The target is phosphoribosyl-AMP cyclohydrolase.

Target sequence: MDTATETPVAFQLKYDAAGLIPAICQDNATGDILMLGYMNSEAFARTLDSGTVWFFSRSRQELWNKGSTSGNYLYVVELVADCDRDALLVKVNPAGPTCHKGVRSCFHNPLHR

Starting minibinder sequence: QKEKLREKILEELKKGGDLILRFRYYDKEEGRWKGKPFGESFSPKEPEKILLKKLKEIKKNPNYTNLRALVFNKKTQTIYRFRLKDDDELELVQ

A model of the two together, with the target as the first chain:
Amino acid sequence: MDTATETPVAFQLKYDAAGLIPAICQDNATGDILMLGYMNSEAFARTLDSGTVWFFSRSRQELWNKGSTSGNYLYVVELVADCDRDALLVKVNPAGPTCHKGVRSCFHNPLHR
Amino acid sequence: QKEKLREKILEELKKGGDLILRFRYYDKEEGRWKGKPFGESFSPKEPEKILLKKLKEIKKNPNYTNLRALVFNKKTQTIYRFRLKDDDELELVQ
Repeated sequence: MDTATETPVAFQLKYDAAGLIPAICQDNATGDILMLGYMNSEAFARTLDSGTVWFFSRSRQELWNKGSTSGNYLYVVELVADCDRDALLVKVNPAGPTCHKGVRSCFHNPLHR
Repeated sequence: QKEKLREKILEELKKGGDLILRFRYYDKEEGRWKGKPFGESFSPKEPEKILLKKLKEIKKNPNYTNLRALVFNKKTQTIYRFRLKDDDELELVQ
């Protein structure tokens, strides 16, 4: 049997052994990668429900809503699972700079000069 | 076939726990996709009617096309995807 028929119409995300899935946030308008964080199942549910990105902090062992302190929320446009369903691409409209100190992307430290 | 599977899934959603709905559509004027939450989770007796009502509300703007719904069942952790066809019927999307 060829491979054309095997995509399920209903599916589940595959969380890792710690109950987490990595989530890459991408600017929906520009395509820029803004940050990577991790979600447990509750963070995923809250992200869907609120339309703003929720993460699970591995270091603090707690849920956190990106932007709740700064006002710089990431508003969800689209969620895309990878082919193995063990990673997420979250296309967002950022309300402001995603990273601290007013930096647009958390990927702002080049290893090459 | 696909219609029987669709009806089976909709029947399952009637029995399920809390559902979270999100909607996605293409804005022809802005040339980009937009997303919209339903705003609450709930366990509706008639999930198809709720999906249709919300999708038709979005469709009232003539610039909005390619209307899609994501349905997440929190109890089973299962994601279902639907689109609104031109004849206002829901179609399960793979």

All structures and effects on binding described here were predicted by computation, and none was measured.

## Design 1: R22Y and L70Y

The binder edits R22Y and L70Y were predicted to diminish binding relative to the reference, the best design so far and at this point the starting one. On the binder's first strand, R22 had rested against target L48 and V76 and hydrogen-bonded to the V76 backbone. L70, on the third strand, had also met L48. The variant could not be placed with confidence. Two bulky rings may have crowded the same leucine, but neither edit was tested alone.

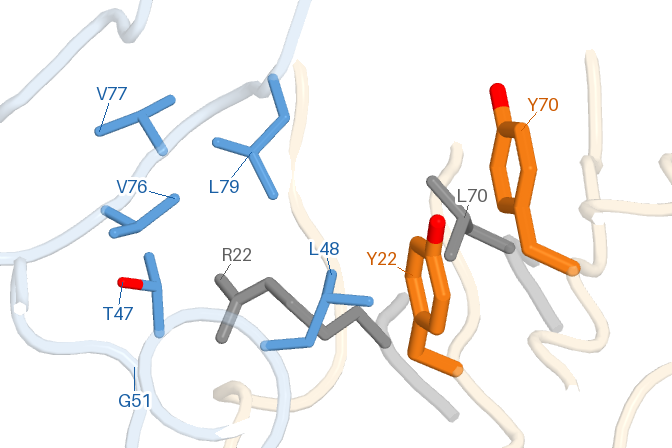
R22Y and L70Y near target L48 and V76, with old side chains in gray, new ones in orange and target residues in blue. The close-ups each come from a single predicted structure, whose polar contacts are dashed; the text goes by what most predictions agree on, which may be fewer bonds.

## Design 2: F72Y and T76Y

With F72Y and T76Y, the predicted effect was strongly negative. Binder F72, on the third strand, had covered target F44, A45 and L48, while loop residue T76 had made a backbone hydrogen bond to target Q12. No reliable pose emerged. A tyrosine hydroxyl could be costly to bury on that nonpolar patch, although the larger loop residue may also have contributed.

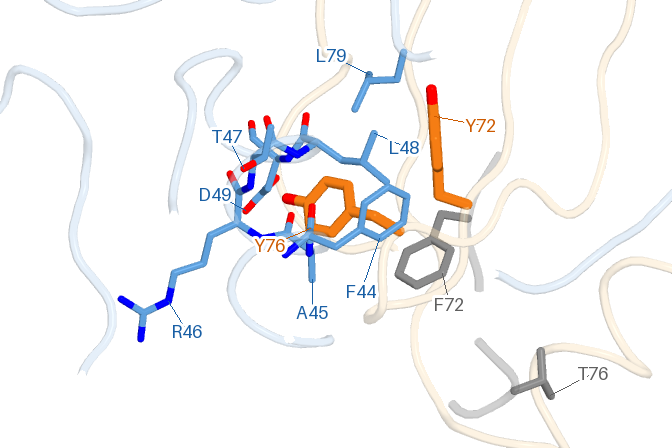
F72Y and T76Y, laid onto the earlier design's pose, with target F44, A45 and L48.

## Design 3: R81K and Q94E

R81K with Q94E ranked worse than the reference. Binder R81, on the fourth strand, had lain against target F11. The terminal Q94 had touched target V9 and hydrogen-bonded to the T7 backbone. The new binding mode was uncertain. Lysine lacks arginine's flat guanidinium group, and glutamate cannot donate a hydrogen bond as glutamine does, so either edit could have mattered.

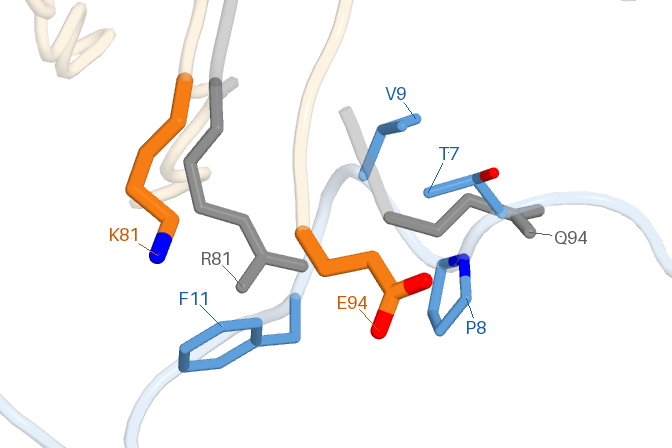
R81K and Q94E beside target T7, P8, V9 and F11.

## Design 4: I20T

I20T alone brought a large predicted loss. From the first strand, binder I20 had packed against A45, L48 and D49 on a target helix, and with threonine the model found no convincing arrangement. Threonine keeps the branched shape but is smaller and polar, which suggests that this site needed hydrophobic bulk.

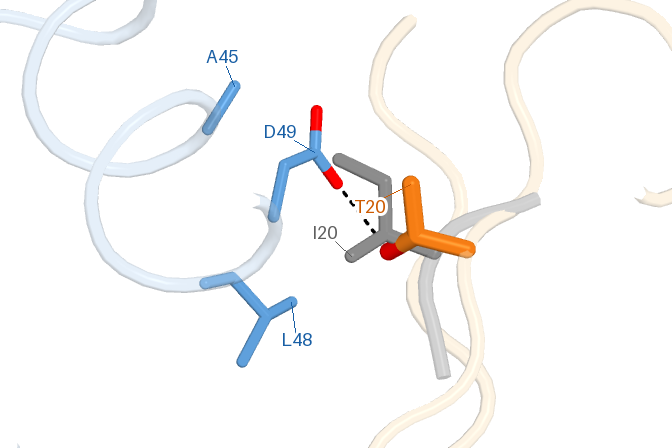
I20T facing target A45, L48 and D49.

## Design 5: L5V

L5V came out ahead in the prediction and became the reference. Leucine, in the binder's first helix, had touched target V9, whereas the shorter valine made no lasting contact. The hydrogen bond from binder Q94 to the target T7 backbone also disappeared. These lost contacts did not explain the gain.

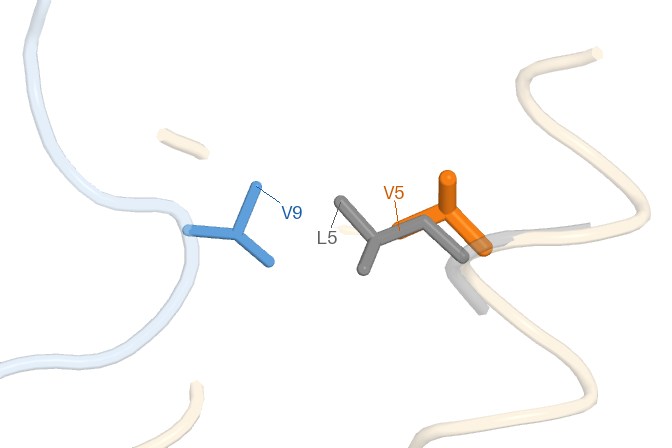
L5V next to target V9.

## Design 6: R81K and Q94P

Adding R81K and Q94P to the V5 reference produced a predicted loss. Where binder R81 had packed on target F11, lysine only grazed V9 and F11. Proline at position 94 lay against target T7 instead of V9. Both designs containing R81K fell behind, consistent with arginine covering the aromatic ring better, but both also altered position 94.

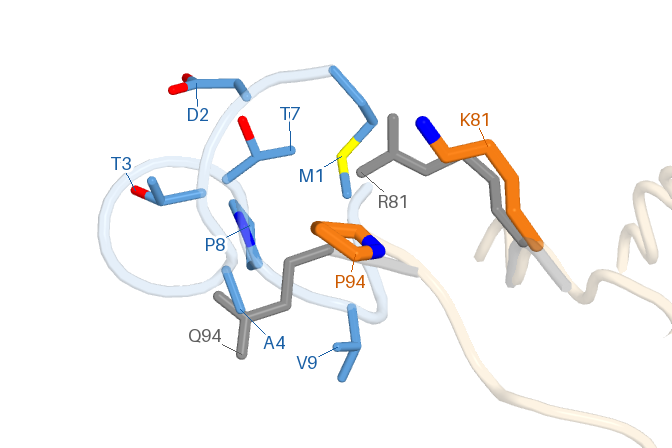
R81K and Q94P with target T7, P8 and V9.

## Design 7: R22P and P37V

The pair R22P and P37V ranked far worse. Binder R22 had engaged target L48 and V76, and P37, on the second strand, had skimmed the target from L48 to G51. The resulting pose was unreliable. Proline lacks a backbone NH and may have disrupted the first strand, though its effect could not be separated from that of P37V.

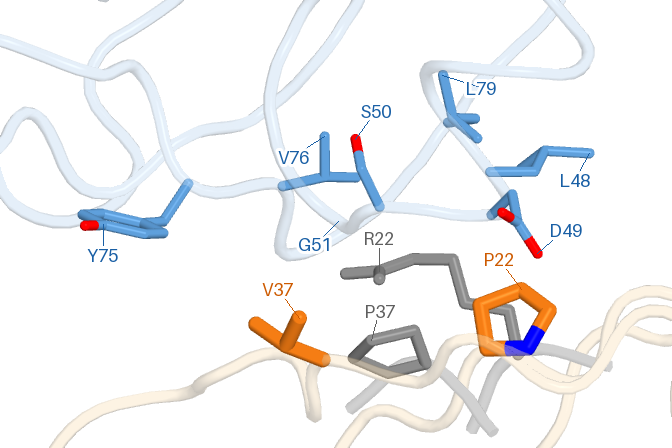
R22P and P37V near target L48, D49, S50, G51 and V76.

## Design 8: S41E and Q77G

Together, S41E and Q77G were predicted to diminish binding sharply. The binder's loop residue S41 had been at the edge of target D49, and its Q77, on the fourth strand, had brushed target F11, Q12, Y15 and S41. The variant had no well-defined placement. Glutamate may have been repelled by D49, or glycine may have loosened the strand.

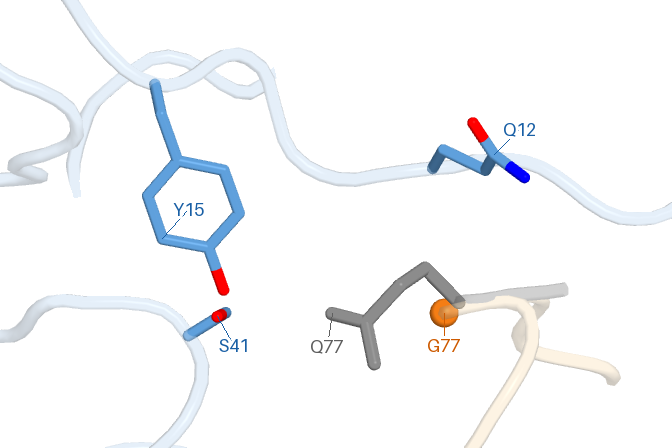
Q77G beside target Q12, Y15 and S41.

## Design 9: R22S and R32E

R22S combined with R32E came out behind in the prediction. Serine gave up the binder's contacts with target L48 and V76, and glutamate lost the faint ones that R32, on the second strand, had made with target N28 and N93.

The binder also shifted. Its R24 traded packing and a salt bridge with target E78 for a hydrogen bond to the V77 backbone. Binder P37 settled against target V76 and V77, and binder I79 left target L13. The new contacts apparently did not compensate for the old ones.

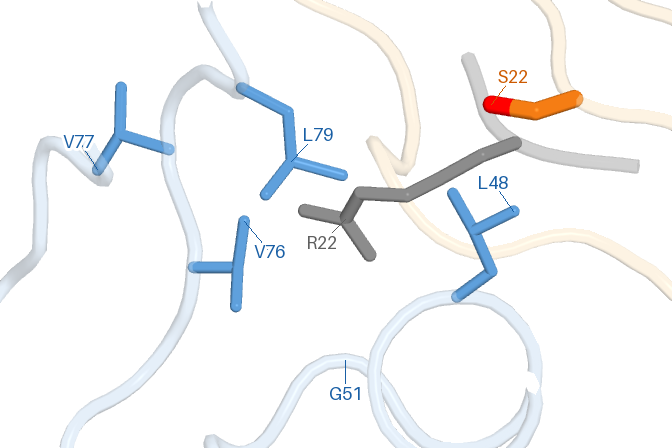
R22S with target L48, V76 and V77.

## Design 10: F72V and Q94I

A large predicted loss followed F72V and Q94I. Binder F72 had spanned target F44, A45 and L48, and Q94 had touched target V9. No trustworthy pose was obtained. Valine is probably too short to cover that patch. With design 2, this suggested a close fit for phenylalanine, although each design carried a second edit.

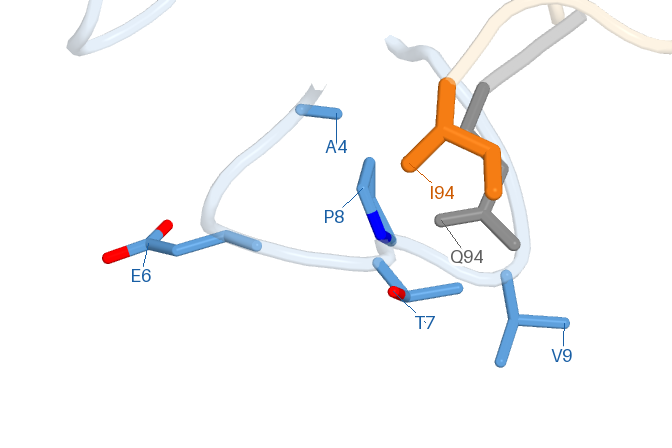
Q94I near target T7, P8 and V9.

## Design 11: R32I and Q77N

For R32I with Q77N, the predicted effect was negative. Binder position 32 still only brushed target N28, with A29 replacing N93 as its other neighbor. The shorter asparagine at position 77 stayed loosely near target F11, Q12 and Y15 but no longer reached S41. Such marginal changes offered no clear explanation.

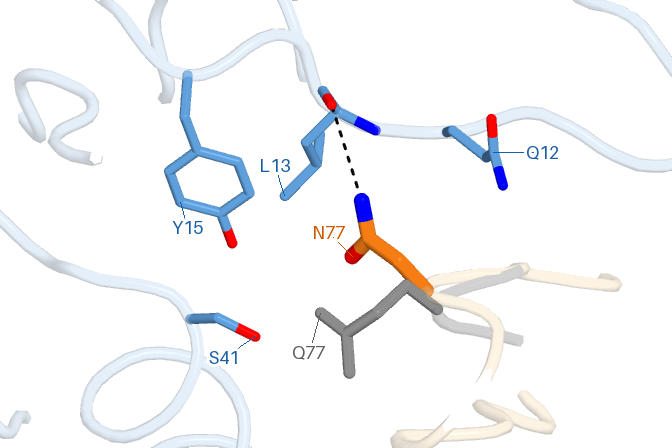
Q77N beside target Q12, Y15 and S41.

## Design 12: E12K and R22H

E12K and R22H were predicted to boost binding greatly, and both joined V5 in the new reference. Binder position 12, in the first helix, had no persistent target contact before or after. H22 kept the packing against target L48 and V76 without arginine's hydrogen bond to the backbone. Elsewhere, binder P37 came to rest on target S50, and binder K74 formed a salt bridge with target E42.

A compact ring may have seated better here than the other residues tried, while the added positive charge at position 12 may have suited the target's acidic groups. Neither edit could be credited alone.

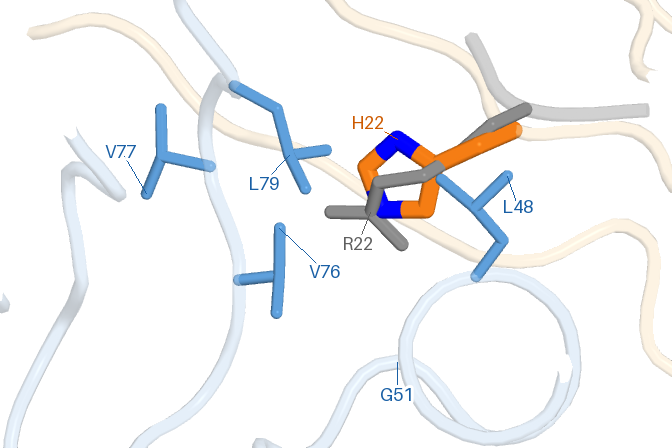
R22H against target L48 and V76.

## Design 13: V5L and W33L

V5L with W33L ranked better still and was carried forward as the reference. The restored binder L5 again packed against target V9. On the second strand, L33 kept the backbone hydrogen bond that W33 had made to target N28, an interaction that does not require a large side chain. Since the opposite edit at position 5 had also ranked better in design 5, the gain could not simply be assigned to leucine there.

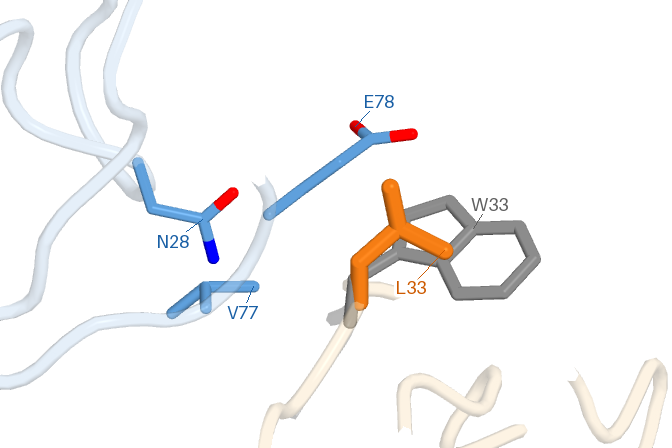
W33L near target N28, V77 and E78.

## Design 14: Q77E

Q77E left predicted binding essentially unchanged, and the reference stayed. Glutamate replaced the binder's light contacts around target F11, Q12, Y15 and S41 with a hydrogen bond to that serine. At the rim of the interface, such a bond may only replace one made to water.

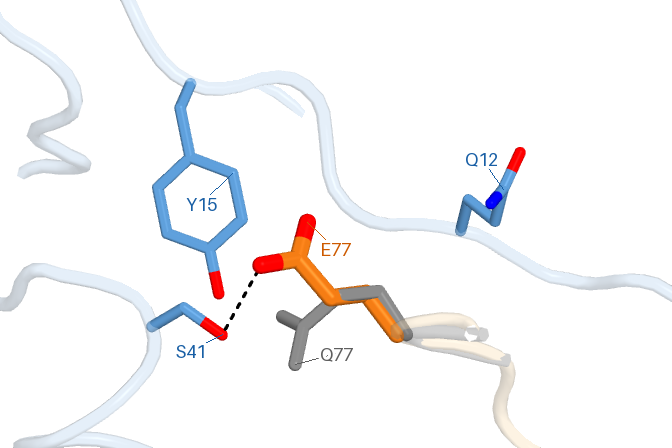
Q77E with target Q12, Y15 and S41.

## Design 15: K34A and P37A

K34A and P37A, both on the binder's second strand, ranked about level with the reference and were not kept. Position 34 remained barely in touch with target V77. Alanine at 37 only skimmed the target from L48 to G51, where proline had packed on S50 and G51, while binder R32 gained contact with target A29. The two original side chains therefore seemed dispensable, unless opposing effects cancelled.

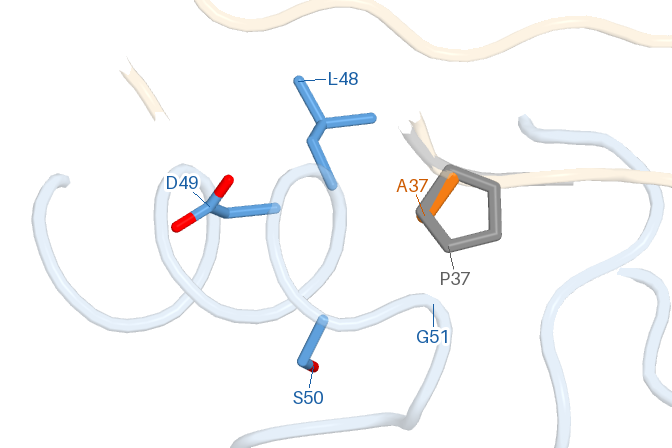
P37A alongside target L48, D49, S50 and G51.

## Design 16: F23Y

F23Y gave a predicted loss. Binder F23, on the first strand, had made no stable target contact, and tyrosine scarcely reached target V77. Binder K36 gained hydrogen bonds to the backbone of target L48 and D49, and binder F38 met target T52. However, binder L5 lost target V9, and binder P37 lost target S50 and G51. The hydroxyl may have acted indirectly, by disturbing the binder's own packing.

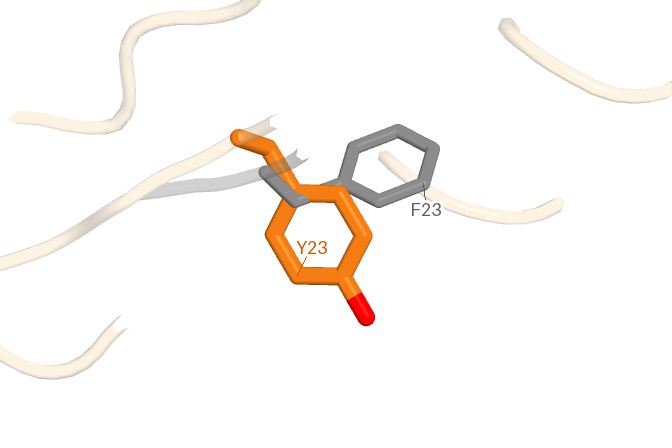
F23Y, with no target residue close enough to be drawn.

## The best design and what the target favors

Design 13 was the best overall. It differed from the start by E12K, R22H and W33L, ranked far better in predicted binding, and had a confidently modelled interface.

Final sequence: QKEKLREKILEKLKKGGDLILHFRYYDKEEGRLKGKPFGESFSPKEPEKILLKKLKEIKKNPNYTNLRALVFNKKTQTIYRFRLKDDDELELVQ

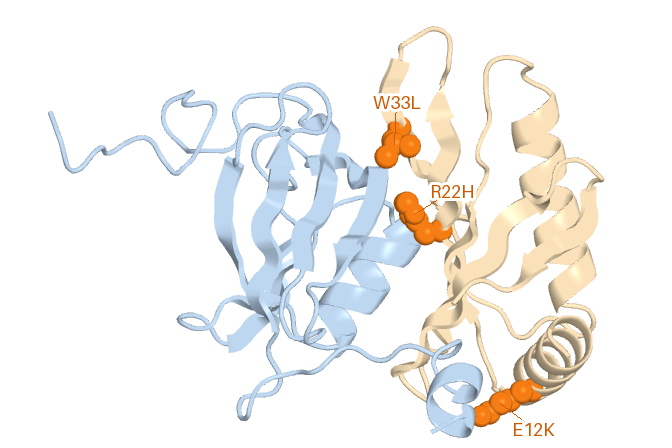
The final complex, with the target in pale blue, the binder in pale orange and side chains that differ from the start as orange spheres.

The predictions favored hydrophobic cover for target F44, A45 and L48, supplied by binder I20, L70 and F72, with a compact H22 beside L48. Binder I79 paired its backbone with target F11 and packed on F11 and F44, while binder R81 also lay on F11. Binder T78 and Y80 covered target A10, binder T76 and T78 hydrogen-bonded to target Q12, and binder L5, I9, L92 and Q94 gathered around target V9. Positive side chains at binder positions 24 and 74 complemented target E78 and E42, though neither was edited.

The clearest things to avoid were a smaller, polar residue at binder position 20 and tyrosine at 23. Paired edits also argued, less firmly, against replacing F72 or R81 and against tyrosine, proline or serine at 22. Alanine at 34 and 37 and glutamate at 77 were tolerated, and added hydrogen bonds did not by themselves bring a predicted gain.